Tuning an antibody against a fungal EthD domain protein

The target is an EthD domain-containing protein from the Colletotrichum gloeosporioides species complex, and the sequence used here may be just one domain of it. The site is a mostly helical surface that mixes nonpolar and charged side chains.

Target sequence: MVFTSMVLACRKDGISHNEFERRYEQHLVLVEELCGNAMPLKHTRYYPQHGGADDQPIVLFGNNKEMKYDVIVTIEFEDEAAWQKFGAILSEPEAAAKIAADEDGFWDRNQMHVFNVGGVKVWERK

The binder is an antibody Fv with a heavy chain (HC) and a light chain (LC), starting from: VH: QVQLVQSGAEVKKPGSSVKVSCKASGGTSISGQYSWVRQAPGQGLEYLGWISSYYGFTKYNEKFKGRVTITADKSTSTAYMELSSLRSEDTAVYYCARLDYDPKTLTDHWYWGQGTMVTVSS VL: DVVMTQSPLSLPVTLGQPASISCRSSQSFNDSDANGRFYWFQQRPGQSPRRLIYKISNRDSGVPDRFSGSGSGTDFTLKISRVEAEDVGVYYCMQLLQLTLTFGQGTKLEIK

Binder residues carry an HC or LC label, and all others belong to the target. Numbering runs sequentially along each chain instead of following an antibody scheme. Every structure and outcome here is a computed prediction, untested by experiment. Each round starts from the best design so far and is judged against it.

Q: What happens in round 1, when HC tryptophan 50 changes to leucine?

A: The change is predicted to be deleterious. HC Trp50, in the CDR-H2 loop, rests against target Ala88, and with leucine the antibody has no reliable placement. The smaller side chain probably cannot cover the same surface.

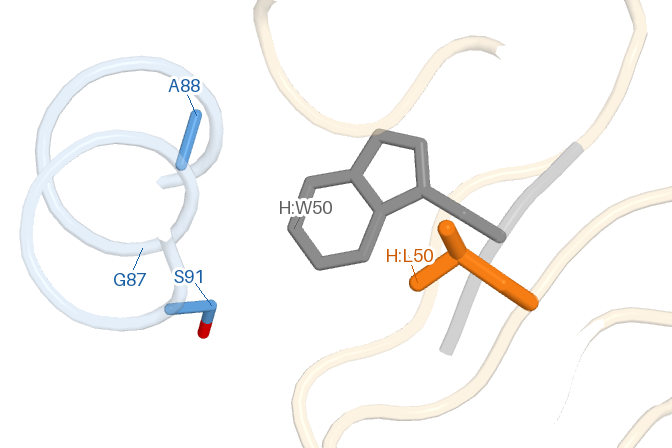
HC tryptophan 50 to leucine near target Gly87, Ala88 and Ser91, with the old side chain gray, the new one orange and target residues blue. Only one of the repeated predictions is pictured each time, with dashes for its possible hydrogen bonds; the text counts only contacts that most of the models share.

Q: How does LC arginine 37 to tyrosine fare in round 2?

A: It is predicted to be deleterious. LC Arg37, in CDR-L1, forms a salt bridge with target Glu92, which uncharged tyrosine cannot replace. No convincing complex emerges.

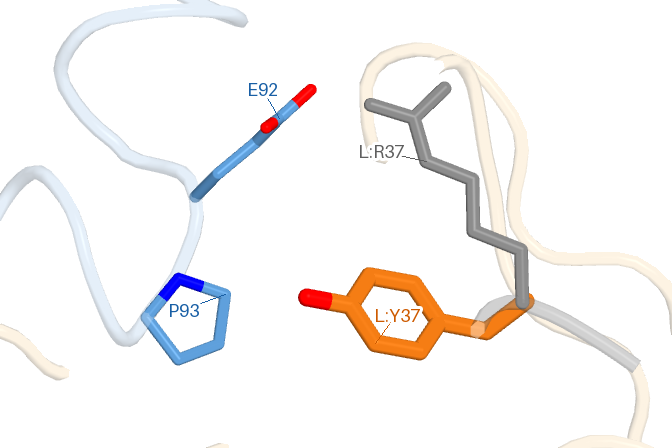
LC arginine 37 to tyrosine beside target Glu92 and Pro93.

Q: Round 3 changes HC phenylalanine 57 to threonine. What follows?

A: The predicted effect is deleterious. In CDR-H2, HC Phe57 covers a nonpolar patch of target Trp83, Phe86, Gly87 and Leu90. Threonine leaves the pose uncertain, plausibly because it is too short and polar for that patch.

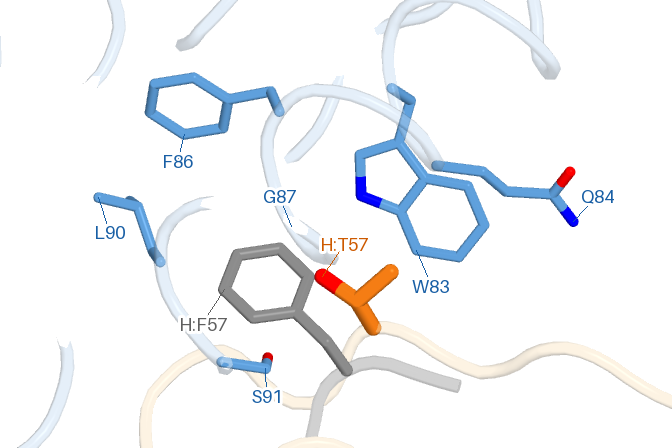
HC phenylalanine 57 to threonine with target Trp83, Phe86, Gly87 and Leu90.

Q: What about round 4, HC serine 52 to threonine with HC phenylalanine 57 to serine?

A: The pair is predicted to be deleterious. HC Ser52, also in CDR-H2, starts with a hydrogen bond to target Ser91, but the variant's structure is too uncertain to read. Given round 3, losing the ring may be explanation enough.

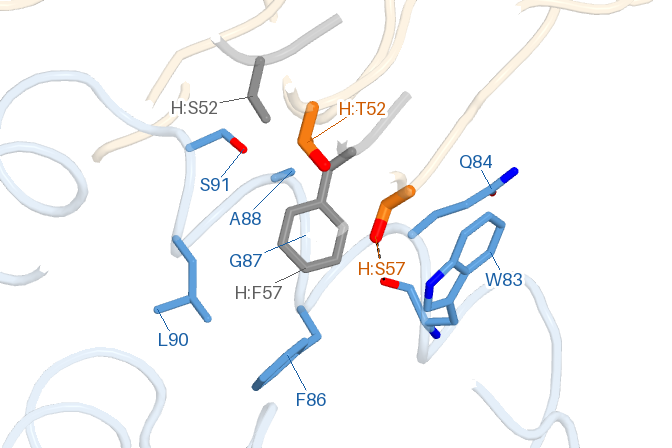
HC serine 52 to threonine and phenylalanine 57 to serine near target Trp83, Leu90 and Ser91.

Q: Round 5 combines HC phenylalanine 57 to isoleucine with HC lysine 59 to glutamate. How does it do?

A: This combination is predicted to be deleterious, with no dependable pose. Isoleucine is nonpolar but lacks the flat ring, while glutamate reverses a CDR-H2 charge that only grazes target Gln84. Either could be responsible.

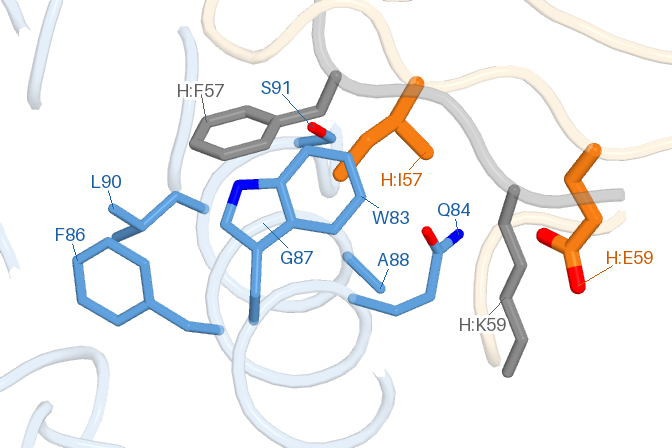
HC phenylalanine 57 to isoleucine and lysine 59 to glutamate near target Trp83, Gln84 and Gly87.

Q: What comes of HC serine 31 to tyrosine plus HC phenylalanine 57 to leucine in round 6?

A: The result is predicted to be neutral, so the starting design stays. In CDR-H1, HC Tyr31 extends serine's contact with target Ala96 to Ala97 and Ala100. HC Leu57 keeps Trp83 and Gly87 but gives up Phe86 and Leu90. The antibody shifts, gaining a salt bridge from LC Arg37 to Glu94 and losing the HC Ser52 hydrogen bond. Gains and losses may roughly cancel.

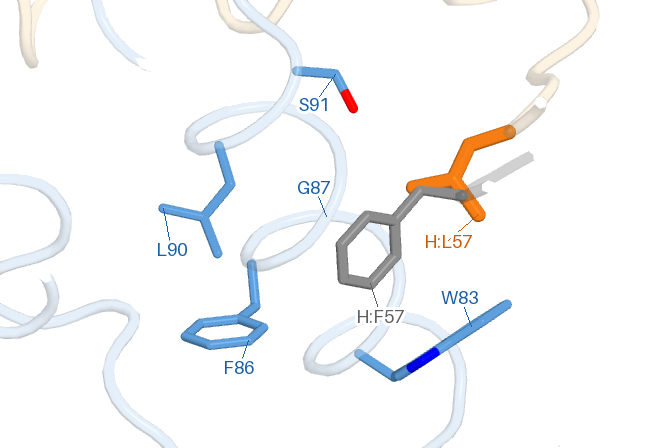
HC phenylalanine 57 to leucine with target Trp83, Phe86, Gly87 and Leu90.

Q: And HC serine 31 to tyrosine with HC tryptophan 50 to phenylalanine, in round 7?

A: Together they are predicted to be deleterious. The original residues meet target Ala96 and Ala88 respectively, whereas the variant cannot be placed with confidence. Since HC Tyr31 appears in a neutral pair in round 6, suspicion falls on losing tryptophan.

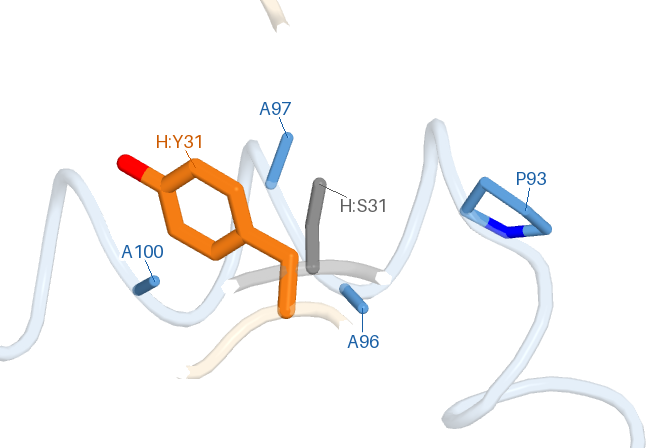
HC serine 31 to tyrosine near target Pro93, Ala96, Ala97 and Ala100.

Q: Round 8 tries HC isoleucine 30 to valine and HC phenylalanine 57 to isoleucine. What is the effect?

A: It is predicted to be deleterious, again without a trustworthy pose. Valine shortens the CDR-H1 side chain that touches target Ala100, and isoleucine may fit the Trp83 patch poorly. Their effects cannot be separated.

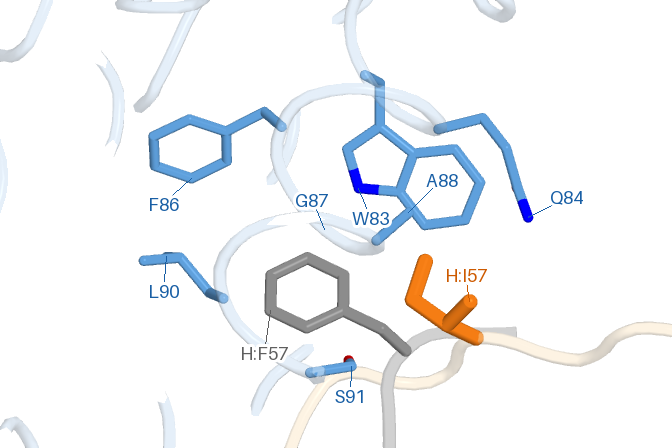
HC phenylalanine 57 to isoleucine with target Trp83, Phe86, Gly87 and Leu90.

Q: What does HC tyrosine 55 to phenylalanine do in round 9?

A: It is predicted to be strongly beneficial and is carried forward. HC Tyr55, in CDR-H2, touches target Ile99 and Met112 and hydrogen bonds to Glu103. Without the hydroxyl, the ring lies against Leu90, Ser91, Ala96 and Ile99, a largely nonpolar setting that probably suits it better. HC Ser31 gains a hydrogen bond to the Pro93 backbone, HC Ser52 loses its bond to Ser91, and HC Phe57 trades Phe86 and Leu90 for Gln84.

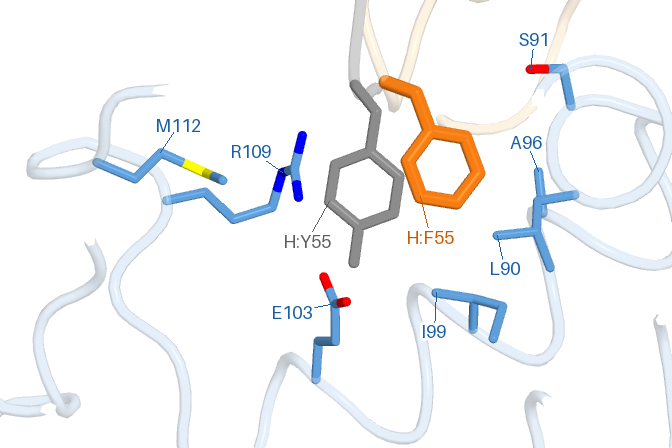
HC tyrosine 55 to phenylalanine among target Leu90, Ser91, Ala96, Ile99, Glu103 and Met112.

Q: How do LC aspartate 33 to lysine and LC alanine 34 to serine fare in round 10?

A: They are predicted to be strongly deleterious. In CDR-L1, LC Asp33 has no lasting target contact and LC Ala34 only brushes Glu92. Neither replacement engages the target, yet the antibody moves and HC Ser31 loses its Pro93 hydrogen bond and its contacts with Ala96 and Ala97. The effect seems indirect.

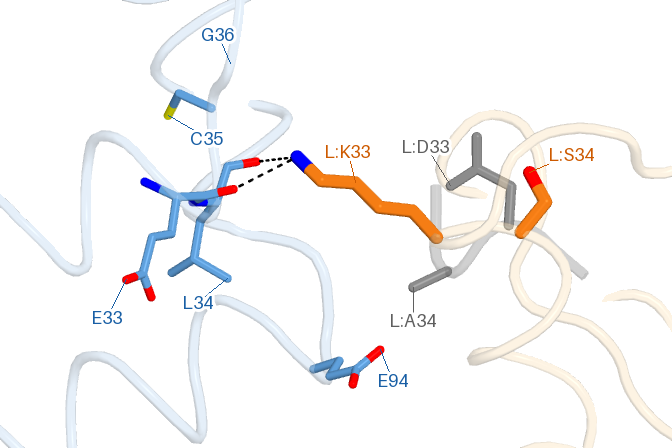
LC aspartate 33 to lysine and alanine 34 to serine, with target Glu33, Leu34 and Glu94.

Q: Round 11 pairs HC serine 31 to valine with LC arginine 37 to tyrosine. What happens?

A: The pairing is predicted to be deleterious. HC Val31 still touches target Pro93 and Ala96, but loses Ala97 and has no hydroxyl for the backbone hydrogen bond. LC Tyr37 forfeits the Glu92 salt bridge. Both losses could contribute.

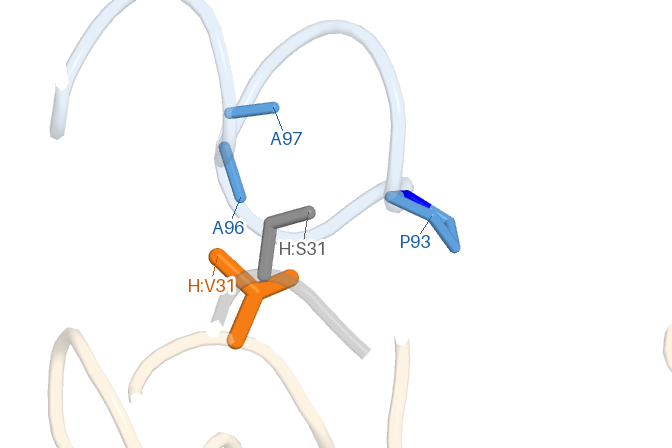
HC serine 31 to valine beside target Pro93, Ala96 and Ala97.

Q: What about HC isoleucine 30 to lysine with LC glycine 36 to lysine in round 12?

A: The prediction is strongly deleterious, and no reliable complex forms. HC Ile30 normally leans on target Ala100, while LC Gly36, in CDR-L1, makes no consistent contact. A charge may be unwelcome beside alanine, or replacing glycine may strain the loop.

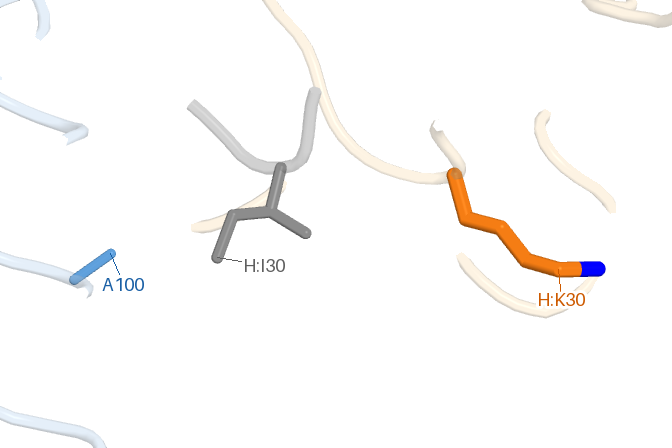
HC isoleucine 30 to lysine near target Ala100, with the variant overlaid on the earlier design's pose.

Q: Round 13 tests LC arginine 37 to tyrosine alone, now with HC Phe55 present. What results?

A: The change is predicted to be deleterious. Tyrosine finds no stable partner in place of target Glu92, and a restored hydrogen bond from HC Ser52 to Ser91 does not compensate. This points to the salt bridge, whose loss could also explain round 11.

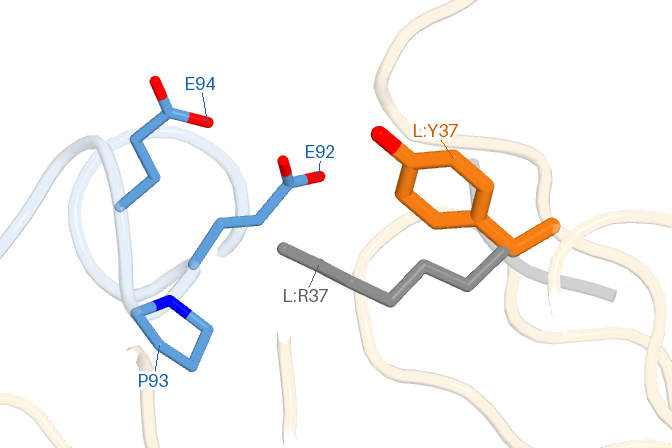
LC arginine 37 to tyrosine near target Glu92, Pro93 and Glu94.

Q: How does round 14 go, with HC serine 52 to threonine and LC asparagine 35 to arginine?

A: These changes are predicted to be strongly deleterious. HC Thr52 turns a glancing contact with target Ser91 into close packing and a hydrogen bond. In CDR-L1, LC Arg35 loses asparagine's faint contacts with Ile89 and Glu92. Other contacts appear, including a salt bridge from LC Lys55 to Glu94, so the contacts do not explain the decline.

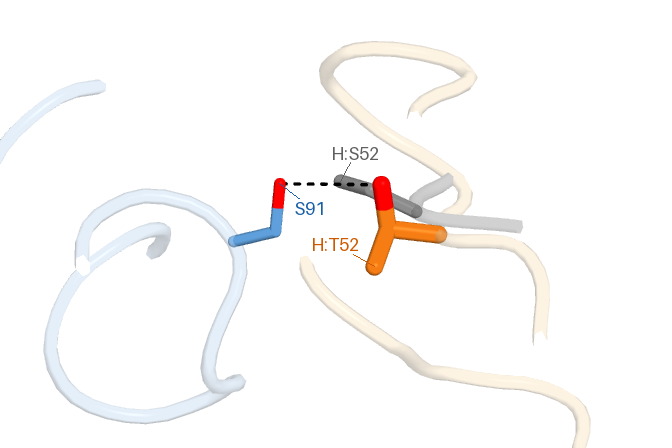
HC serine 52 to threonine beside target Ser91.

Q: Round 15 changes HC tyrosine 101 to phenylalanine and HC proline 103 to leucine. What follows?

A: This CDR-H3 pair is predicted to be beneficial, and both changes join the best design so far. HC Phe101 keeps tyrosine's contacts with target Pro93 and Glu94. HC Leu103 reaches Ala97 and Lys98, where proline makes no lasting contact, although HC Ser31 loses its backbone hydrogen bond. The added nonpolar packing may help, but neither change is tested alone.

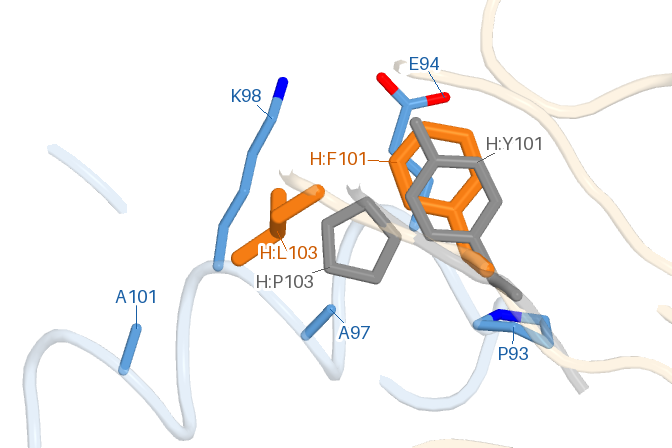
HC tyrosine 101 to phenylalanine and proline 103 to leucine with target Pro93, Glu94, Ala97 and Lys98.

Q: What comes of HC serine 52 to asparagine with LC glycine 36 to lysine in round 16?

A: Their combined effect is predicted to be deleterious. HC Asn52 keeps serine's contact with target Ser91 and adds a hydrogen bond to its backbone. LC Lys36, like glycine, has no regular partner on the target. These contacts leave the result unexplained.

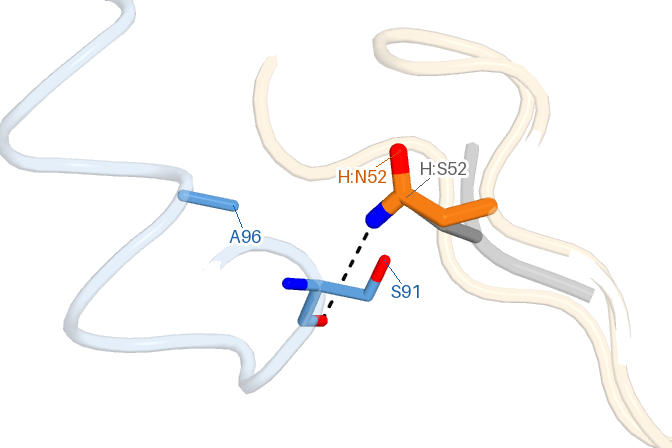
HC serine 52 to asparagine near target Ser91 and Ala96.

Q: Round 17 combines HC serine 52 to asparagine with HC phenylalanine 101 to tyrosine. How does it fare?

A: It is predicted to be strongly deleterious. HC Asn52 again bonds to the target's Ser91 backbone, and HC Tyr101 adds Ala97 to its Pro93 and Glu94 contacts, so nothing obvious is lost. The steeper decline than in round 16 hints that phenylalanine is preferred, though the comparison does not isolate it.

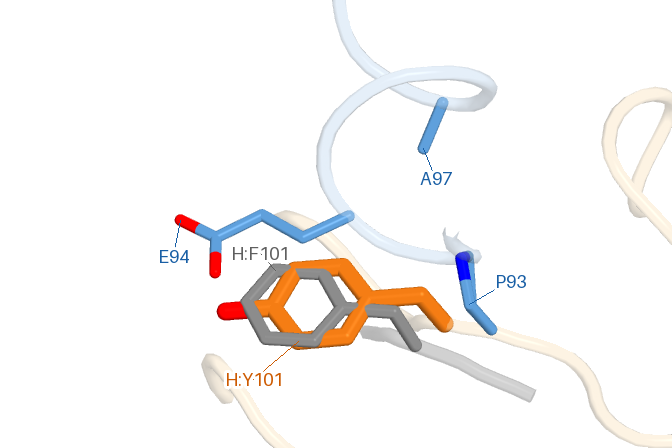
HC phenylalanine 101 to tyrosine beside target Pro93, Glu94 and Ala97.

The best design overall comes from round 15 and carries HC tyrosine 55 to phenylalanine, HC tyrosine 101 to phenylalanine and HC proline 103 to leucine. Together these are predicted to be strongly beneficial relative to the start, with moderate confidence in the modelled interface.

Final sequence: VH: QVQLVQSGAEVKKPGSSVKVSCKASGGTSISGQYSWVRQAPGQGLEYLGWISSYFGFTKYNEKFKGRVTITADKSTSTAYMELSSLRSEDTAVYYCARLDFDLKTLTDHWYWGQGTMVTVSS VL: DVVMTQSPLSLPVTLGQPASISCRSSQSFNDSDANGRFYWFQQRPGQSPRRLIYKISNRDSGVPDRFSGSGSGTDFTLKISRVEAEDVGVYYCMQLLQLTLTFGQGTKLEIK

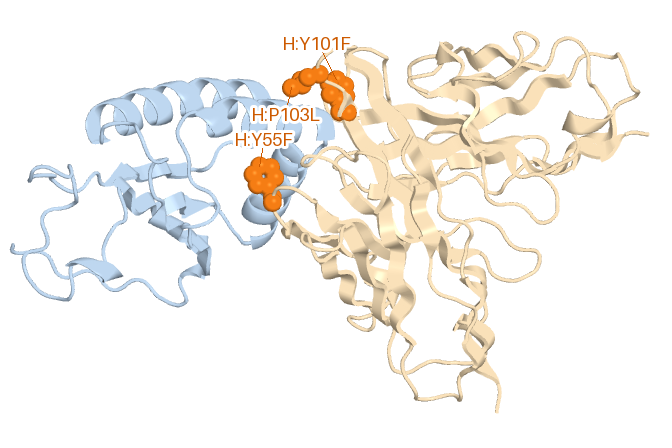
The whole final complex, with the target pale blue, the binder pale orange and side chains that differ from the start as orange spheres.

What does this target want? The predictions favor nonpolar side chains against its helices. The clearest case is HC Phe55 by target Leu90 and Ile99, supported by the large rings of HC Trp50 at Ala88 and HC Phe57 at Trp83 and Gly87. HC Phe101 and Leu103 are favored as a pair along Pro93 to Lys98. Among polar contacts, the predictions favor positively charged LC Arg37 opposite Glu92. HC Tyr54 hydrogen bonds to Glu103 and Arg109, though it is never varied.

The predictions argue against shrinking HC Trp50 or Phe57 and against giving up the Glu92 salt bridge. On the weaker evidence of paired changes, they also favor keeping HC Ile30 and the small HC Ser52, even when a replacement offers another hydrogen bond, and avoiding extra positive charge in CDR-L1.